The starting design is a 65-residue helical minibinder that lays its second helix along the target, an AraC effector-binding domain-containing protein from Advenella. All structures and binding effects here are computed predictions, not experimental measurements.

Target sequence: MQTIHLPSFQIFGLQTRTCNADEQTLKTARLPLLWHDVHTELVPELPPEAAVYGVYAGYESDQDGAYTVTAGADQKPEKCTLDLVEVTVPEGNYLVFTAKGKMPETVIRVWLDIWDYFKRDDTQFARAYTCDFEVYRGRVETAIEVAVHIAVK

Starting binder: GIEEEIEIVKEYLEIIDEIIEELEELEEKYPDNPEIQHKVNTKLFVENIYKYMFEMLLKELEEEL

Predicted structure:
Amino acid sequence: MQTIHLPSFQIFGLQTRTCNADEQTLKTARLPLLWHDVHTELVPELPPEAAVYGVYAGYESDQDGAYTVTAGADQKPEKCTLDLVEVTVPEGNYLVFTAKGKMPETVIRVWLDIWDYFKRDDTQFARAYTCDFEVYRGRVETAIEVAVHIAVK
Amino acid sequence: GIEEEIEIVKEYLEIIDEIIEELEELEEKYPDNPEIQHKVNTKLFVENIYKYMFEMLLKELEEEL
Repeated sequence: MQTIHLPSFQIFGLQTRTCNADEQTLKTARLPLLWHDVHTELVPELPPEAAVYGVYAGYESDQDGAYTVTAGADQKPEKCTLDLVEVTVPEGNYLVFTAKGKMPETVIRVWLDIWDYFKRDDTQFARAYTCDFEVYRGRVETAIEVAVHIAVK
Repeated sequence: GIEEEIEIVKEYLEIIDEIIEELEELEEKYPDNPEIQHKVNTKLFVENIYKYMFEMLLKELEEEL
């Protein structure tokens, strides 16, 4: 596990507000629909090498409260029919959790690991709950790499 | 009833798995074509979202039995 200091940067994408409890039931889950729209309407208009981001911000409280997710890229496509929002990922220190595999099951497992890590009595970091983000890279033949960046104090 | 709905969801999951297999075959057939790779991976992501949603639905229906 490692930390990295990042400057601020911008993400352009589609947005929804949700909470973990709502994501457990199909009727209330919003993230599958968000990512569907991103991959049907936005990603096809991006260059093949563009990384895709999921940005978590506007935390009501901790991991149990509401939050806003912006899914998109670090650039606007030249041709886009959607009203994209812009969000800033703030400068800060991030703890990085990585995995490779098929999505969404791999990123879900990474988040389970993250929540377990921060529950332990011996963790050396505390979550800042400012802004967290996922970066999806690569199309190796069988796997996508995801790196989830957790803002820490 | 719920049992009939479970059977229908399983049929959709089989169809989705067939589409995923076809896309994975295309991915393997054209490894040096970045345009095909981009389109196939985008479609694979979407199909895996559908699979996830139907798997959630299946779990919810099975819990109601």

At one end of that helix, the binder's His38 hydrogen-bonds to the backbone of the target's Val43 and Leu46. In the middle, binder Phe45, Ile49 and Tyr50 cover target Trp35, His36 and His39. Farther along, binder Tyr52, Met53, Met56, Leu57 and Glu60 lie around target Leu26 and Pro32. Each trial is compared with the parent, the best design up to that point.

## Trial 1

Does E24A+E35K+T42A+N48I strengthen or weaken the modelled complex? It strengthens it, and this variant becomes the parent. Binder Asn48 only grazed target Met103 and Pro104, whereas Ile48 packs against target Val140, as binder Leu44 now does too. Ala24 gives up a salt bridge to target Lys102, while binder Glu27 gains one to target Arg139. Ala42 keeps target Pro44 but loses His39, and position 35 makes no steady contact either way. Covering Val140 with nonpolar side chains plausibly helps, though no mutation is isolated.

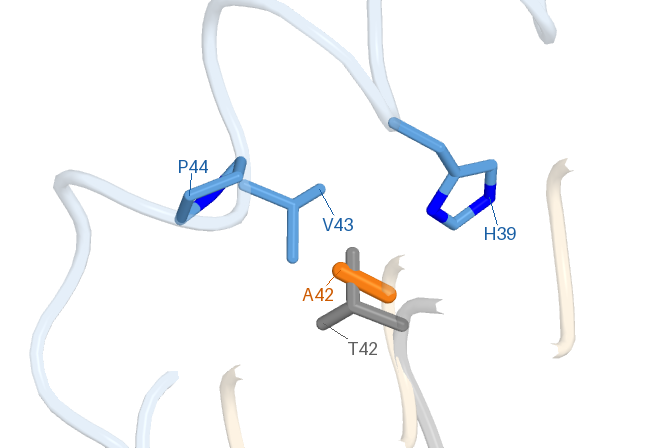
T42A beside target His39, Val43 and Pro44, with the old side chain gray, the new one orange and target residues blue. Here and below, any dashes link polar atoms that lie close in one sampled model; a bond that most other predictions lack is treated as absent in the text.

## Trial 2

Is there a predicted binding penalty from E27A+K39R+I48S+M56F? Yes, a large one. Ala27 cannot pair with target Arg139, and small, polar Ser48 leaves target Val140. Arg39 remains marginal, and Phe56 keeps methionine's contacts with target Thr25 and Leu26 while adding Gln24. The losses at 27 and 48 are the likelier causes.

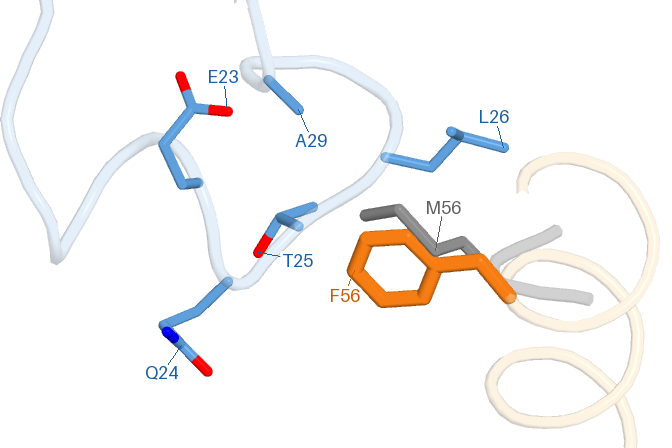
M56F beside target Gln24, Thr25 and Leu26.

## Trial 3

Does E60R compromise predicted binding relative to the parent? Yes, it does. Glu60 hydrogen-bonds to the backbone of target Leu26, but Arg60 only brushes Thr25, and binder Leu57 slips off Leu26. A carboxylate can accept a hydrogen bond from a backbone amide and arginine's side chain cannot, which may explain the drop.

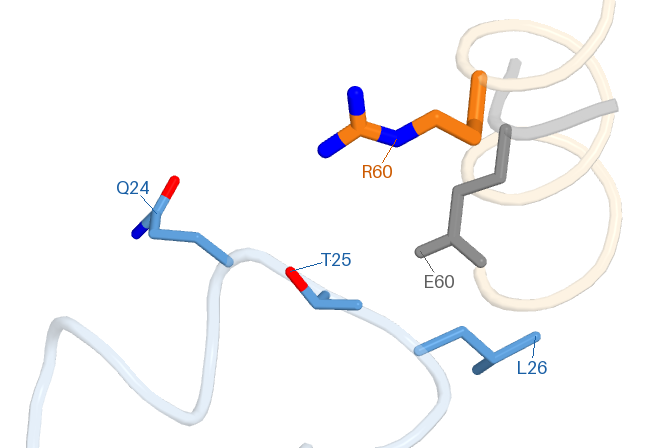
E60R beside target Gln24, Thr25 and Leu26.

## Trial 4

Before ordering M53A, should I expect better or worse binding than the parent's? Much worse, by prediction. Met53 lies against target Leu26 and Pro32, while alanine hardly reaches Leu26, and binder Leu57 loses that residue too. The short side chain probably leaves this hydrophobic patch unfilled.

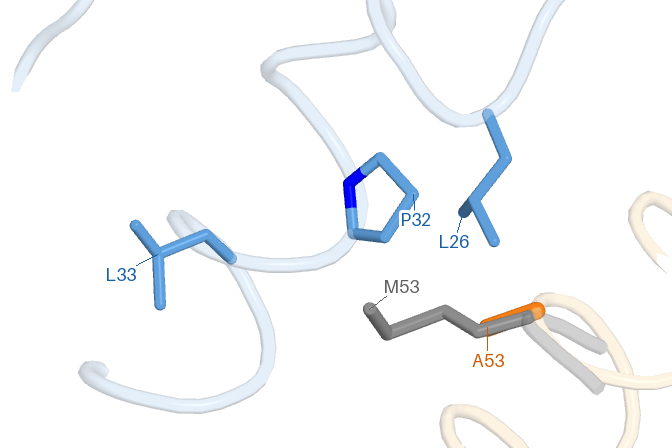
M53A beside target Leu26, Pro32 and Leu33.

## Trial 5

Is Y52L predicted to strengthen or weaken the complex? To weaken it. Tyr52 spans target Pro32 and Pro104, whereas leucine holds only Pro104. Binder Glu27 also loses its salt bridge, and binder Ala42 its contact with target Pro44. Aromatic rings pack well on prolines, and leucine seems too short to cover both.

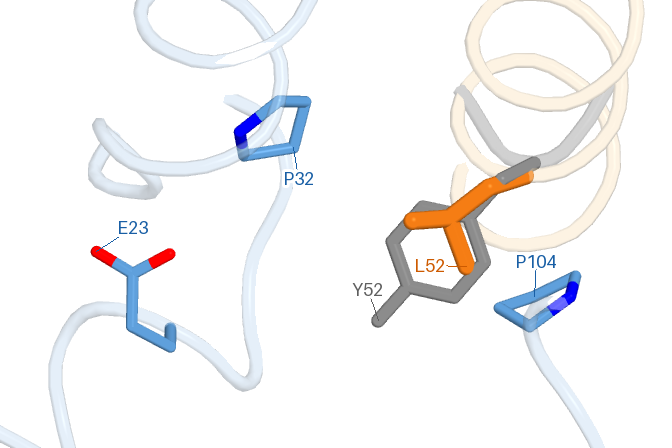
Y52L beside target Pro32 and Pro104.

## Trial 6

Does P34L carry any penalty in computed binding? None, and no bonus either, so the parent stays. Leucine turns a glancing contact with target Pro48 into real packing, while binder Glu27 loses its salt bridge to target Arg139. The two changes may cancel, or neither may matter much.

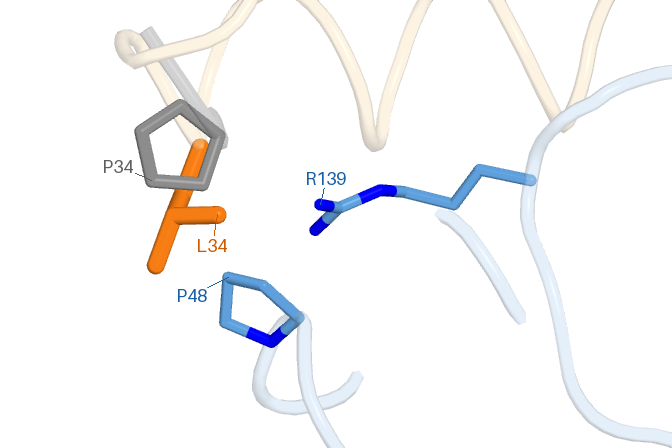
P34L beside target Pro48 and Arg139.

## Trial 7

Is predicted binding compromised by E27L+A42S+L44V+I48Y? Yes, severely. Leu27 abandons target Arg139, and Ser42 only skims target Pro44 and its neighbours. Val44 and Tyr48 both still meet target Val140, with the tyrosine also reaching Lys102. Keeping contact with Val140 is evidently not enough, but the blame cannot be assigned to one mutation.

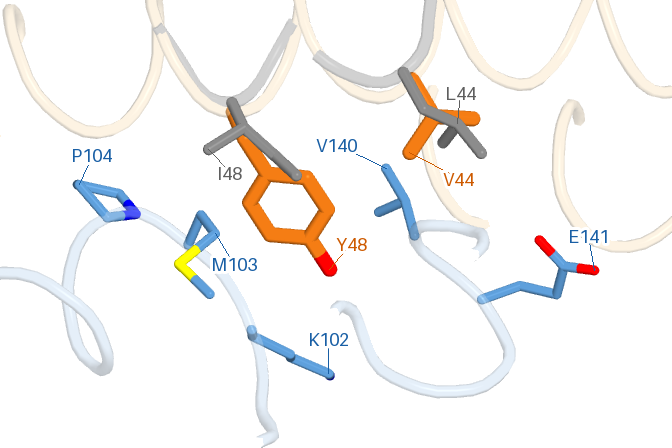
I48Y+L44V beside target Lys102, Val140 and Glu141.

## Trial 8

If I order F45W, is it expected to bind better or worse than the parent? Neither; it comes out about the same and is not kept. The parent's Phe45 touches target His39, Val140 and Ile144. Tryptophan trades Val140 for Met103 and Tyr136, while binder Ala42 and Leu44 lose their packing. The bigger ring may gain about as much as it costs its neighbours.

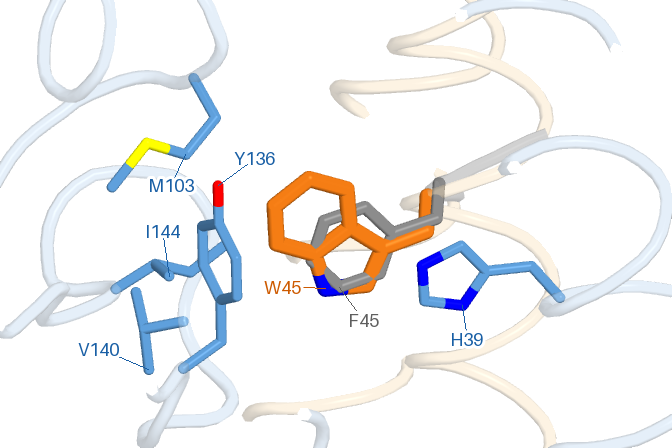
F45W beside target His39, Met103, Tyr136, Val140 and Ile144.

## Trial 9

Does E27R+E28D+Y50N+Y52R make the modelled complex stronger or weaker? Far weaker. No reliable pose emerges, so only the parent's contacts offer clues. There, binder Tyr50 packs on and hydrogen-bonds to target His36, and Tyr52 covers target Pro32 and Pro104. Losing both rings is probably costly, and Arg27 could repel target Arg139, which Glu28 only grazed.

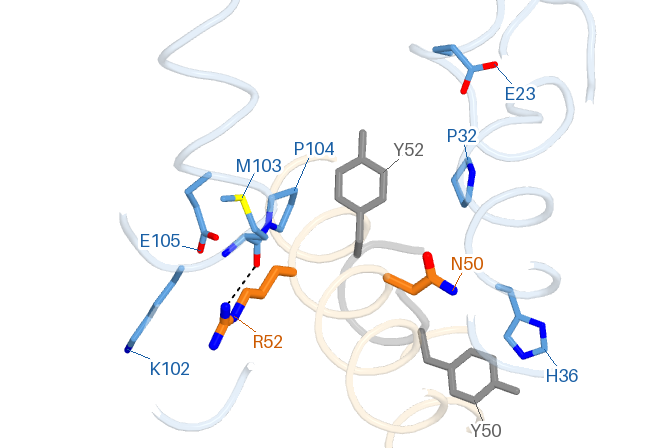
Y52R+Y50N beside target Pro32, His36 and Pro104.

## Trial 10

Any predicted binding penalty from M53F? Yes, a heavy one. Phenylalanine meets the same target residues as methionine, Leu26 and Pro32, so the contacts do not explain it. Since alanine also fares badly, the site may need a side chain that is both long and flexible.

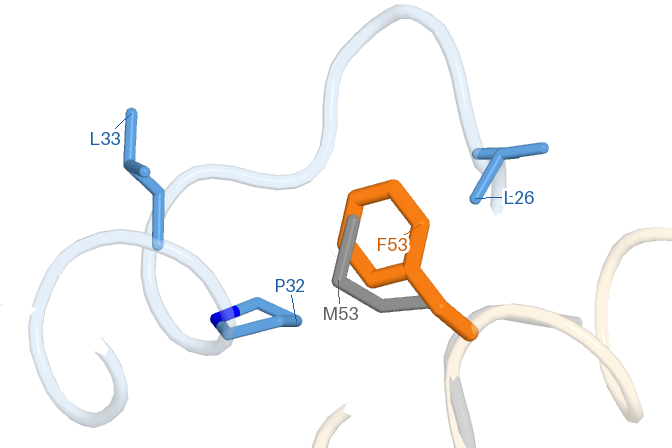
M53F beside target Leu26, Pro32 and Leu33.

## Trial 11

Does E27S+K39Q+L44K+M56T compromise computed binding? Yes, it falls below the parent's. Gln39 gains a hydrogen bond to the backbone of target Pro44, and Lys44 adds a salt bridge to target Glu141 while staying on Val140. However, Ser27 loses target Arg139, and Thr56 scarcely reaches target Leu26, where methionine packed. The new polar contacts apparently do not repay these losses.

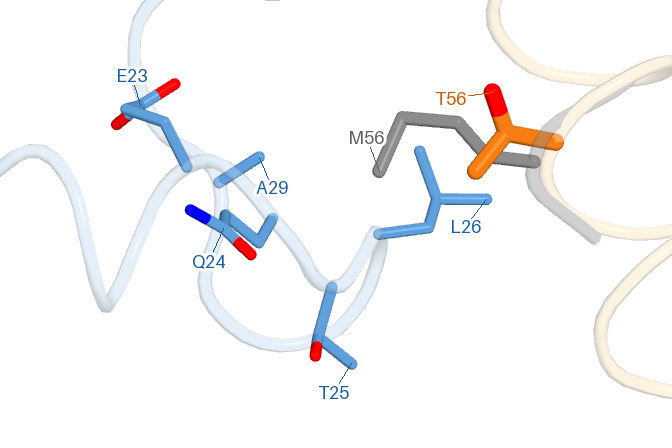
M56T beside target Gln24, Thr25 and Leu26.

## Trial 12

Would an order of K39G+Y50K+Y52G+E60Q bring better or worse predicted binding? Far worse, and the binder cannot be placed with confidence. The mutations remove the tyrosines that covered target His36, Pro32 and Pro104, and alter the residue bonded to target Leu26. Lys39 contributed little contact, but glycines at 39 and 52 may also destabilize the helix.

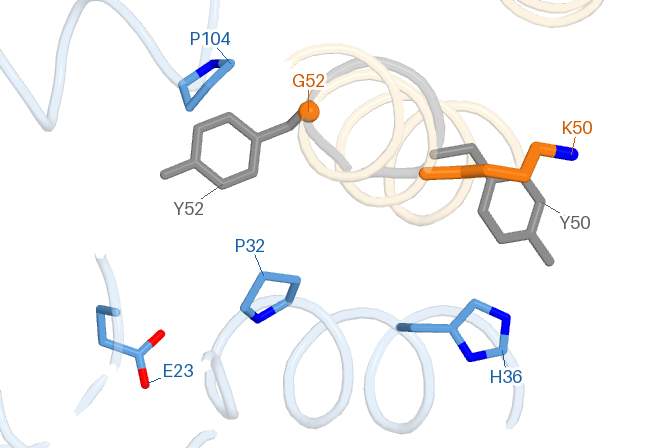
Y50K+Y52G, laid onto the earlier design's pose, beside target Pro32, His36 and Pro104.

## Trial 13

Is the complex predicted to be strengthened or weakened by H38A+Y50D+M53R+E60H? Greatly weakened, with no dependable pose. Alanine cannot make His38's hydrogen bonds to target Val43 and Leu46, and histidine replaces the carboxylate at 60. Asp50 and Arg53 would put charges where the parent packs on target His36, Leu26 and Pro32. Any of these could contribute.

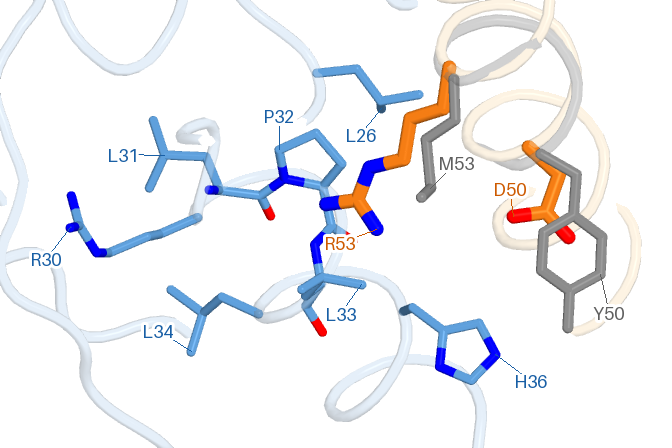
M53R+Y50D, laid onto the earlier design's pose, beside target Leu26, Pro32 and His36.

## Trial 14

Is there any cost in predicted binding from H38I? None, but no gain, so His38 stays. Isoleucine drops the backbone hydrogen bonds yet packs on target Val43, Pro44 and Pro48. Elsewhere, some binder contacts form and others lapse, including Glu27's salt bridge and Ile48's packing on target Val140. Nonpolar contact seems able to replace the hydrogen bonds here.

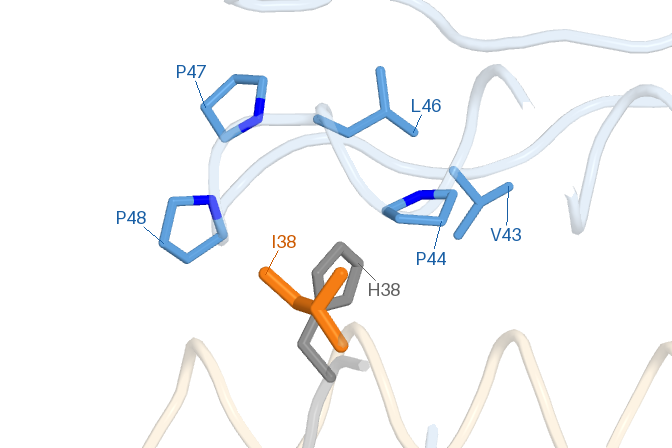
H38I beside target Val43, Pro44, Leu46 and Pro48.

## Trial 15

Relative to the parent, does A42L+L44I+F45Y+I49V compromise modelled binding? Yes, badly, and the pose becomes uncertain. Leu42 adds bulk where alanine sat against target Pro44, and Ile44 changes the shape facing target Val140. Tyr45 brings a hydroxyl toward a largely nonpolar site, while Val49 shortens a side chain that reached target Pro32, Trp35 and His36. These modest changes may together spoil a close fit.

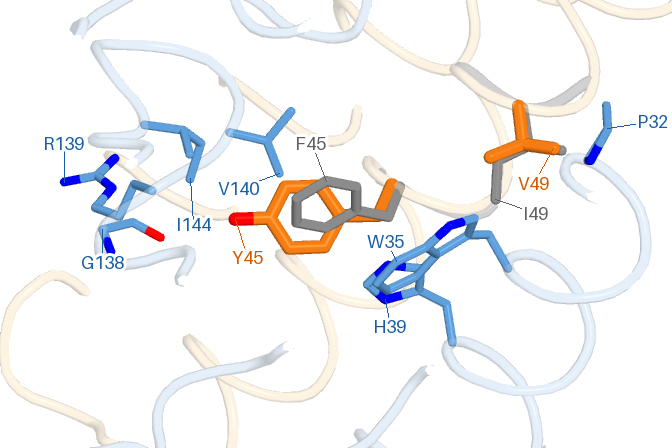
F45Y+I49V, laid onto the earlier design's pose, beside target Pro32, Trp35, His39 and Val140.

## Trial 16

If I am considering ordering E60Y, is its predicted binding better or worse than the parent's? Much worse, with no trustworthy pose. Tyrosine replaces the carboxylate bonded to the backbone of target Leu26. As with arginine, losing that bond is a plausible cause, and the bulky ring may add to the trouble.

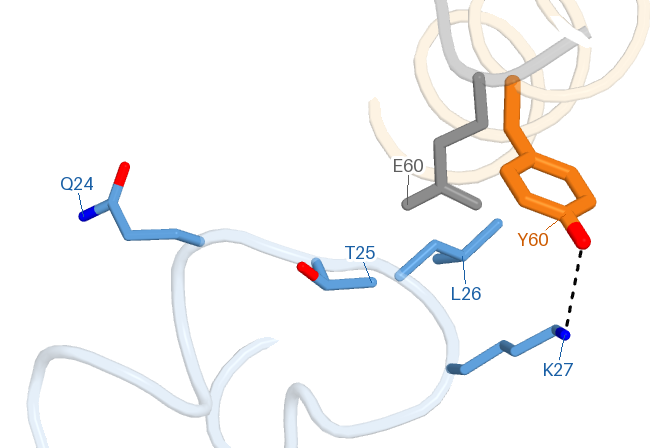
E60Y beside target Thr25, Leu26 and Lys27.

## Trial 17

Does F45V strengthen or weaken the computed complex? It strengthens it and is carried forward. Valine keeps target His39 but gives up Val140 and Ile144, while binder Gln37 gains packing on target Arg139 and binder His38 on target Pro44. The smaller side chain may let the helix settle more closely, although tryptophan's neutral result shows that size alone does not decide the outcome.

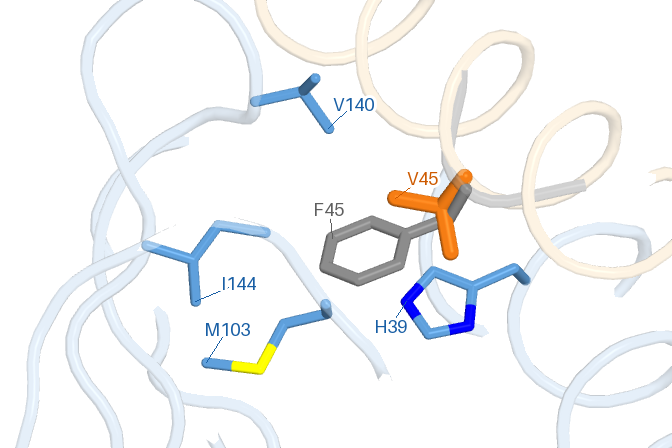
F45V beside target His39, Met103, Val140 and Ile144.

## The resulting design

The best design overall is E24A+E35K+T42A+F45V+N48I. It is predicted to bind far better than the start, with a confidently modelled interface.

Final binder: GIEEEIEIVKEYLEIIDEIIEELAELEEKYPDNPKIQHKVNAKLVVEIIYKYMFEMLLKELEEEL

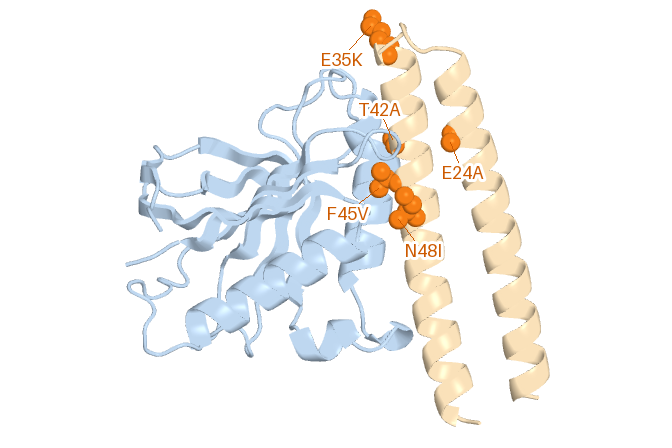
The final complex, with the target pale blue, the binder pale orange and side chains that differ from the start as orange spheres.

## What this target wants

The clearest preferences in the predictions lie around target Leu26 and Pro32. They favor flexible methionine at binder position 53 over alanine or phenylalanine, tyrosine at 52 to span target Pro32 and Pro104, and glutamate at 60 to hydrogen-bond to the backbone of target Leu26. At binder position 45, facing target His39, they favor valine over phenylalanine or tryptophan.

Other preferences are less certain because they rest on combined mutations. These are binder Ile49 and Tyr50 against target His36, Met56 against target Leu26, small Ala42 against target Pro44, and aliphatic Leu44 and Ile48 over target Val140. Binder Glu27 suits target Arg139, although its salt bridge can lapse without a net predicted cost. Binder positions 34 and 38 tolerate leucine and isoleucine, respectively.

The predictions argue against putting charges or glycines in place of the binder's tyrosines and Met53, against arginine or tyrosine at 60, and against assuming that a larger side chain or an extra contact means a better fit.